Biochemist: What are we starting from, and how does it sit on the target?

The target is ribosomal RNA large subunit methyltransferase H from Thermoanaerobaculum, possibly one domain of it: MRQVKLLYVGARPEAQWEALCQLYRERLQRFLHWQERRLPLAPGRKEDPKGALAREAKAILRELGERERVVALDERGTEWSTEELASFLHVHLPLGPLTFVIGSDLGLHPEVLERAQVRWSLTRLTLPHELARLLVMEQLYRALDLLAGGSYHRAKV

The starting design is a 63-residue minibinder: NDDDDDEEIMKELLEILSKDFPVSKKAEEKLKEAYDSGDLDKFLEAAIEYFKDYRELKRRRRR

Computed backbone of the complex, before any changes:
Amino acid sequence: MRQVKLLYVGARPEAQWEALCQLYRERLQRFLHWQERRLPLAPGRKEDPKGALAREAKAILRELGERERVVALDERGTEWSTEELASFLHVHLPLGPLTFVIGSDLGLHPEVLERAQVRWSLTRLTLPHELARLLVMEQLYRALDLLAGGSYHRAKV
Amino acid sequence: NDDDDDEEIMKELLEILSKDFPVSKKAEEKLKEAYDSGDLDKFLEAAIEYFKDYRELKRRRRR
């Protein structure tokens, strides 16, 4: 089974956001072994944002194996169409586990960006992390559905 | 069931955005128009624009 992990830095989601993510999780689980891992926000964010960002980066890197394939969410990264994301997944999912990383509102430290194989931009806008997380799941679902539904002859779906 | 899930997703997200991210009346109307279309893709695009309006209003209010 193809394995995808979403690793994100953020506060514990409110119940309404979690309920919404559960609907997307169920969609993704039809295609993937889907895992989510939340890392807490680093303390002292107002007083020392650079230090907080560095501590978040250390936590992220600790969660990543040395050979893990990593896509970092970054506003300055590559914008993908659904077809382009589908092509990426088609190539990379057979190669092993794939991890998408979403930083906090501070973004991702350069060390995390350098560790990533690809930097993907959902939009040039900085989004709240709950919406960014939801959009990652939606975009992955659309790409996987495209791969599975690329044949008009697919029966009984 | 994907269509039923799409409707549920749009309904839940509309409630969250309306409750937690107040915007101009015009931006609110545009999101509701996208919701009424029944198209999740169009709705999510409108949600991004909705959030853009929220950020602009929040920036102005910081004085």

Structural biologist: It is helical, with no reliably predicted placement on the target. Every structure and outcome here is computed, with no experimental confirmation. Each mutant is made from the best binder so far, the working design, and compared with it.

Biochemist: Should I expect L13->G + I16->Q + R55->Y to leave binding intact, or alter it?

Structural biologist: Expect it to worsen. Binder helix 1 loses two hydrophobic side chains and helix 3 a positive charge. Glycine may also loosen the helix, but without dependable contacts I cannot assign blame.

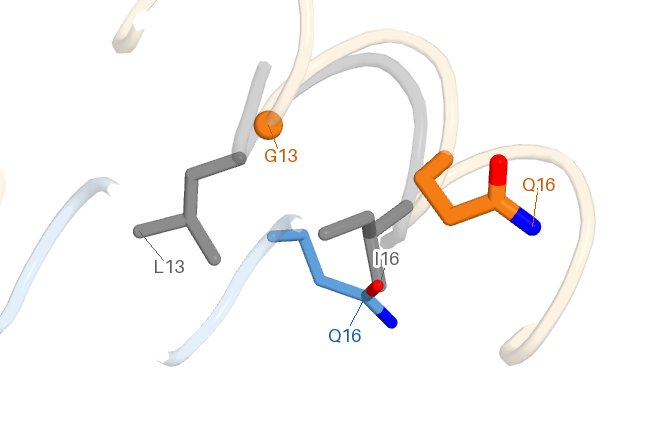
L13->G + I16->Q near target Q16, with the old binder laid onto the new pose, old side chains gray, new ones orange and target residues blue. Only one of the repeated predictions is pictured each time, with dashes for its possible hydrogen bonds; the text counts only contacts that most of the models share.

Biochemist: Is D2->E + D36->E + F51->Y beneficial, detrimental or neutral?

Structural biologist: Neutral, as predicted. Acids in helices 1 and 2 lengthen and a ring in helix 3 gains a hydroxyl, all without altering charge.

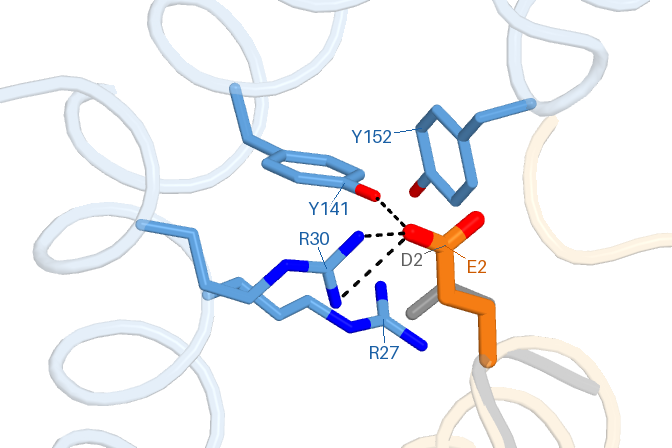
D2->E with target R27, R30, Y141 and Y152.

Biochemist: Is the D2->W + R55->Y mutant a poorer binder than the working design?

Structural biologist: Yes, it is predicted to be poorer. Two charged residues become aromatic. Both losing mutants so far share R55->Y, which makes it a suspect, though neither isolates it.

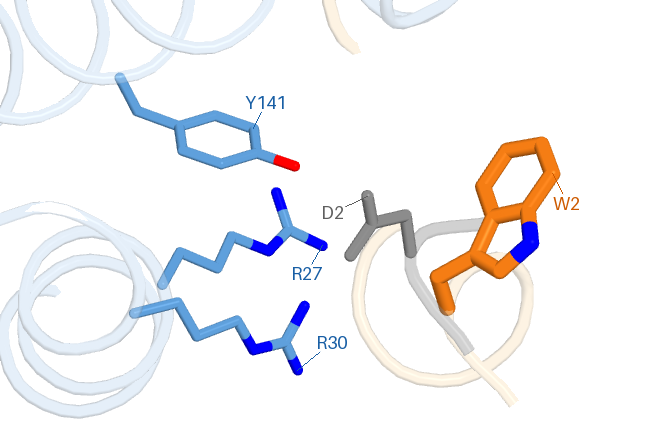
D2->W with target R27, R30 and Y141.

Biochemist: Should D5->E leave binding intact?

Structural biologist: Yes, predicted binding holds. This helix 1 acid gains a methylene and a little reach, but the binder's placement stays uncertain.

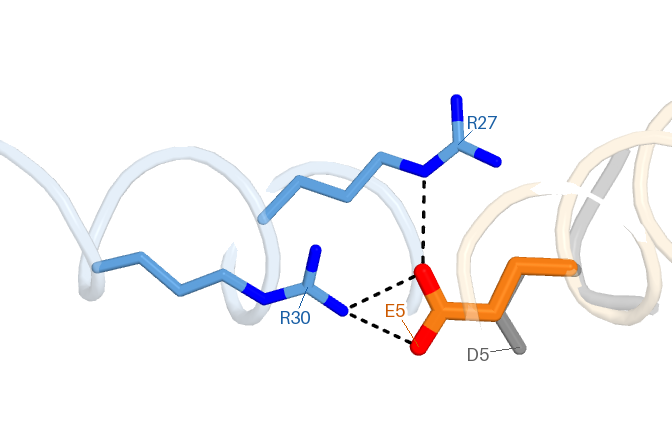
D5->E with target R27 and R30.

Biochemist: Choose one label for E12->Y + F51->Y.

Structural biologist: Detrimental, as modelled. F51->Y is tolerated in an earlier combination, so trading the helix 1 acid for a bulky ring may be responsible. No reliable contacts say why.

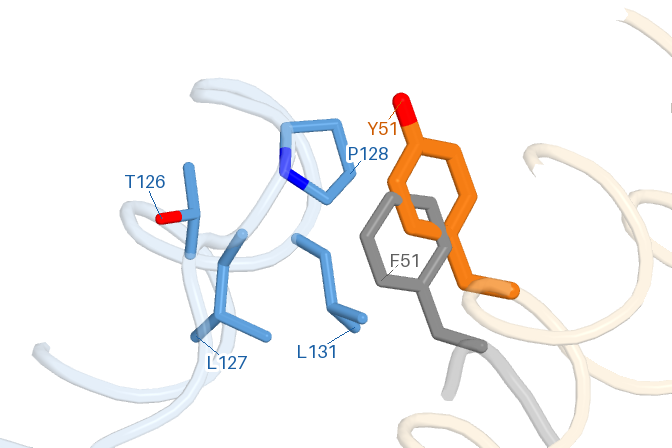
F51->Y with target T126, L127, P128 and L131.

Biochemist: Does D2->E alone make a poorer binder?

Structural biologist: No, an equivalent one by prediction. A longer acid at the start of helix 1 does not settle the binder anywhere.

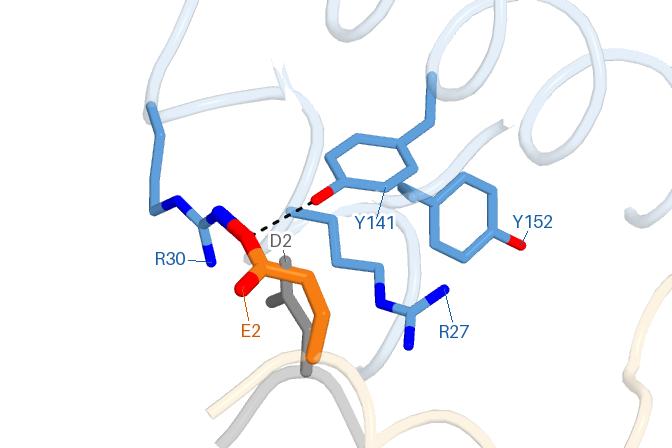
D2->E with target R27, R30, Y141 and Y152.

Biochemist: Would L13->M + E15->D preserve binding or shift it?

Structural biologist: It is expected to preserve it. Helix 1 keeps its character, with a more flexible hydrophobic residue at 13 and a shorter acid at 15.

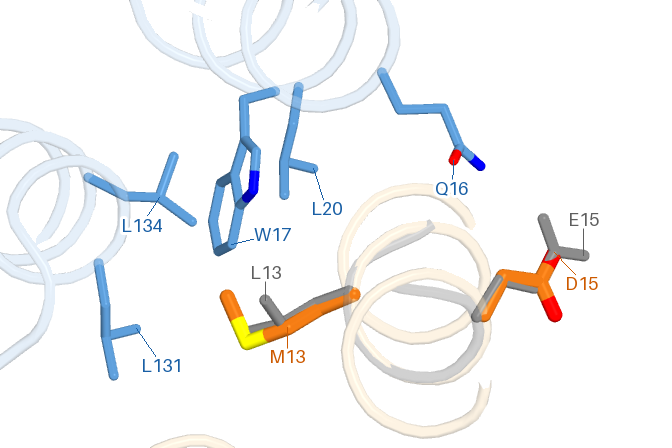
L13->M + E15->D with target Q16, W17, L20, L131 and L134.

Biochemist: Which label fits R55->K?

Structural biologist: Neutral, as computed. Lysine lacks arginine's guanidinium group but keeps the positive charge in helix 3, which may be why it is tolerated.

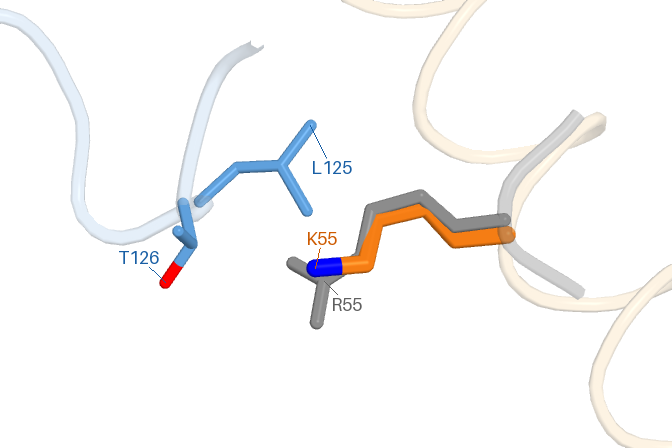
R55->K with target L125 and T126.

Biochemist: Is E8->R + I9->Q + F51->Y a poorer binder?

Structural biologist: Yes, by prediction, so the starting sequence remains the working design. Alongside the tyrosine, helix 1 has a charge reversed and a hydrophobic residue made polar. Either could hurt, but the placement is too uncertain to tell.

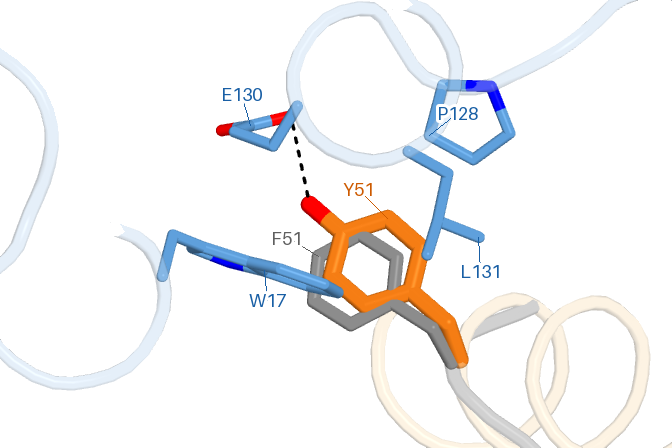
F51->Y with target W17, P128, E130 and L131, the old binder laid onto the new pose.

Biochemist: Should I expect D2->E + F51->Y to alter binding?

Structural biologist: No, expect it to stay intact. Since D2->E alone is also neutral, the added hydroxyl seems to matter little in this background.

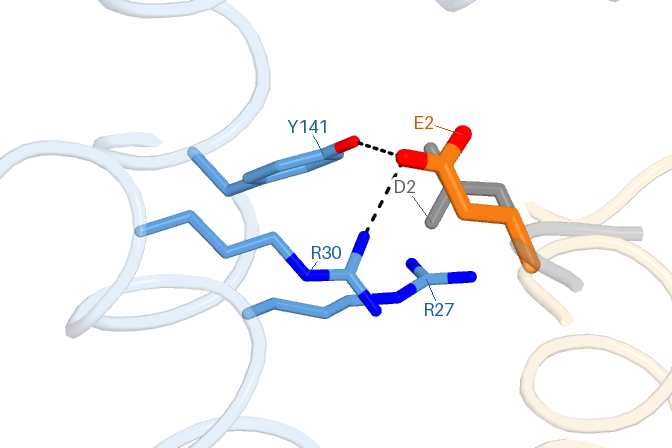
D2->E with target R27, R30 and Y141.

Biochemist: Is D20->Q + D41->Q beneficial, detrimental or neutral?

Structural biologist: Beneficial in the prediction, and it becomes the working design. The binder now takes a definite position. Its Q20, in helix 1, hydrogen-bonds to target E14, while its Q41, in helix 3, hydrogen-bonds to target R142 and rests against it.

Glutamine is uncharged, reaches farther than aspartate and can both donate and accept hydrogen bonds. That plausibly removes repulsion near target E14 and improves the fit against R142, though I cannot divide the credit.

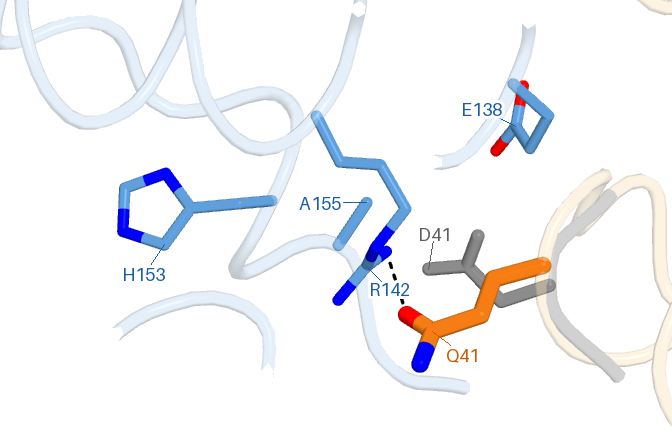
D41->Q with target E138, R142, H153 and A155.

Biochemist: Is the F51->Y mutant a poorer binder than this working design?

Structural biologist: No, it is predicted to be far better, and the change is carried forward. The phenylalanine in helix 3 lies against target loop residues L127 and P128. Tyrosine keeps both and also reaches L125, although binder R55 loses its hydrogen bond to the backbone of target T126.

Broader coverage of this hydrophobic loop may help, but hardly explains so large a gain. Earlier mutants carrying F51->Y show no benefit, so it probably depends on the glutamines seating the binder first.

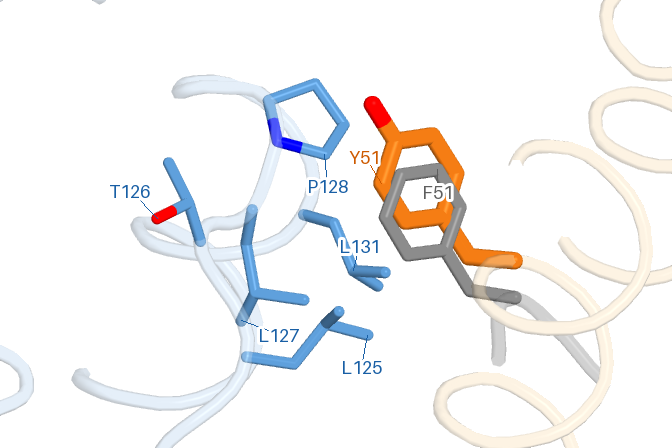
F51->Y with target L125, T126, L127, P128 and L131.

Biochemist: Would Q20->D + Q41->N leave binding intact, or alter it?

Structural biologist: Predicted binding becomes far worse, so both glutamines stay. In the working design, binder Q20 hydrogen-bonds to target E14 and W17 and leans on the tryptophan, whereas aspartate makes no lasting contact. Binder N41 keeps the hydrogen bond to target R142 but loses the packing.

New contacts from binder D5, E12 and K52 to target R27, L20 and L125, respectively, do not compensate. Shorter reach and a negative charge near target E14 are both plausible causes.

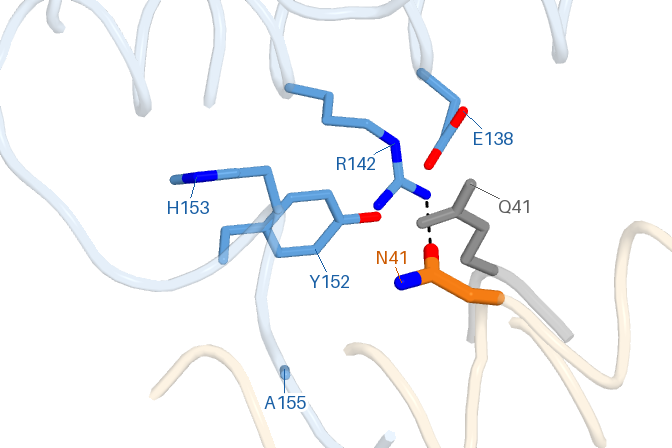
Q41->N with target E138, R142, Y152, H153 and A155.

Biochemist: How would you label D2->E + D5->E + E12->R?

Structural biologist: Beneficial, as modelled, and all three enter the working design. Binder D5 only grazes target R27, while E5 forms salt bridges with R27 and R30. Binder E2 keeps the backbone hydrogen bond to target R27 and the hydrogen bond to Y141. It gives up D2's salt bridge to R30 and comes near the like-charged target D145, but gains packing against Y141 and Y152. Binder R12 lies against target L20, where E12 merely brushes Q16 and L20.

The longer acids appear to suit this basic, aromatic patch. Each is neutral alone in the starting design, however, and none of the three is isolated here.

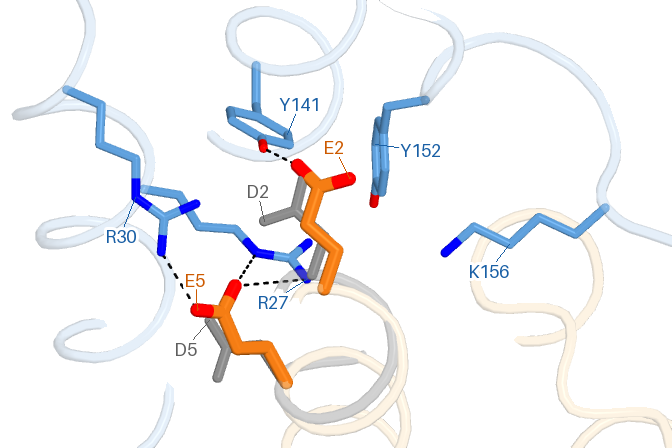
D2->E + D5->E with target R27, R30, Y141, Y152 and K156.

Biochemist: Is E8->L + E33->K + L40->I a poorer binder?

Structural biologist: No, it is computed to be equivalent, and is not kept. Binder position 8 meets target L23 as either glutamate or leucine, suggesting that a short stretch of hydrocarbon suffices. Position 33, in helix 2, has no persistent target contact, and position 40 only skims the surface with either residue. Binder R12 also loses its packing with target L20.

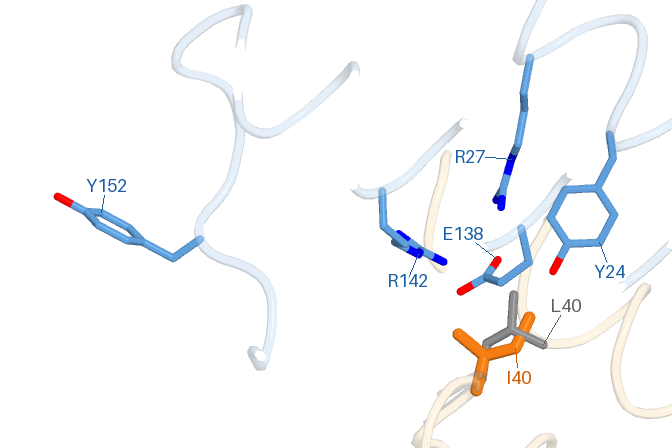
L40->I with target Y24, R27, E138, R142 and Y152.

Biochemist: Should I expect D4->E + Y35->K + L40->I to leave binding intact?

Structural biologist: Yes, predicted binding is about the same, and the working design stands. Binder positions 4 and 35 make no stable target contact before or after, and 40 remains marginal. Binder F21 gains packing against target P128, perhaps offsetting the loss of E5's salt bridge to target R30 and Q20's hydrogen bond to target E14.

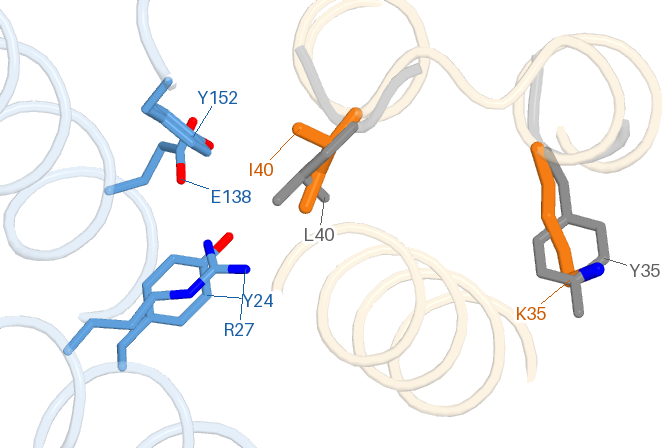
L40->I + Y35->K with target Y24, R27, E138 and Y152.

Biochemist: Which design comes out best overall?

Structural biologist: The one carrying D2->E + D5->E + E12->R + D20->Q + D41->Q + F51->Y. Its interface is confidently modelled, and it is predicted to bind far better than the start: NEDDEDEEIMKRLLEILSKQFPVSKKAEEKLKEAYDSGDLQKFLEAAIEYYKDYRELKRRRRR

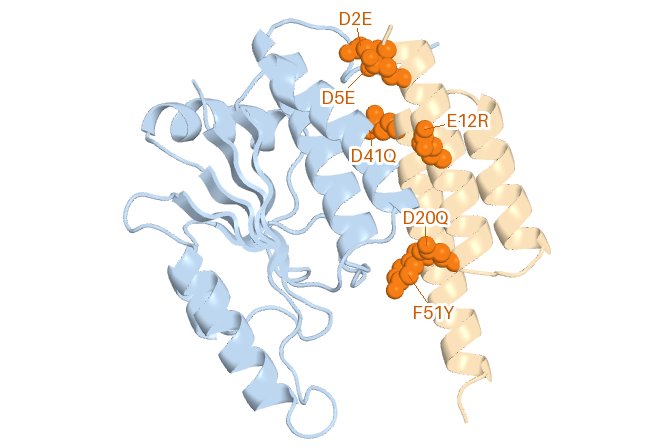
The whole final complex, with the target pale blue, the binder pale orange and side chains that differ from the start as orange spheres.

Biochemist: So what does this target want from a binder?

Structural biologist: The predictions favor a hydrophobic face with polar edges. Binder I9, L13 and I16 cover the target's W17, L20, L23 and Y24, with R12 joining at L20, while binder L44 and I48 meet target L135. They favor long, neutral amides at 20 and 41, facing target E14 and W17 on one side and R142 on the other. With those present, tyrosine at 51 suits the target loop from L125 to P128, where binder R55 again hydrogen-bonds to the T126 backbone. Acids at 3, 5 and 6 pair with the target's R27, R30 and K156 patch, and glutamate at 2 reaches target Y141 and Y152.

They disfavor shortening the two glutamines together. With less certainty, since these changes come only in combinations, they also argue against removing hydrophobic side chains at 9, 13 and 16 or placing aromatics at 2, 12 and 55.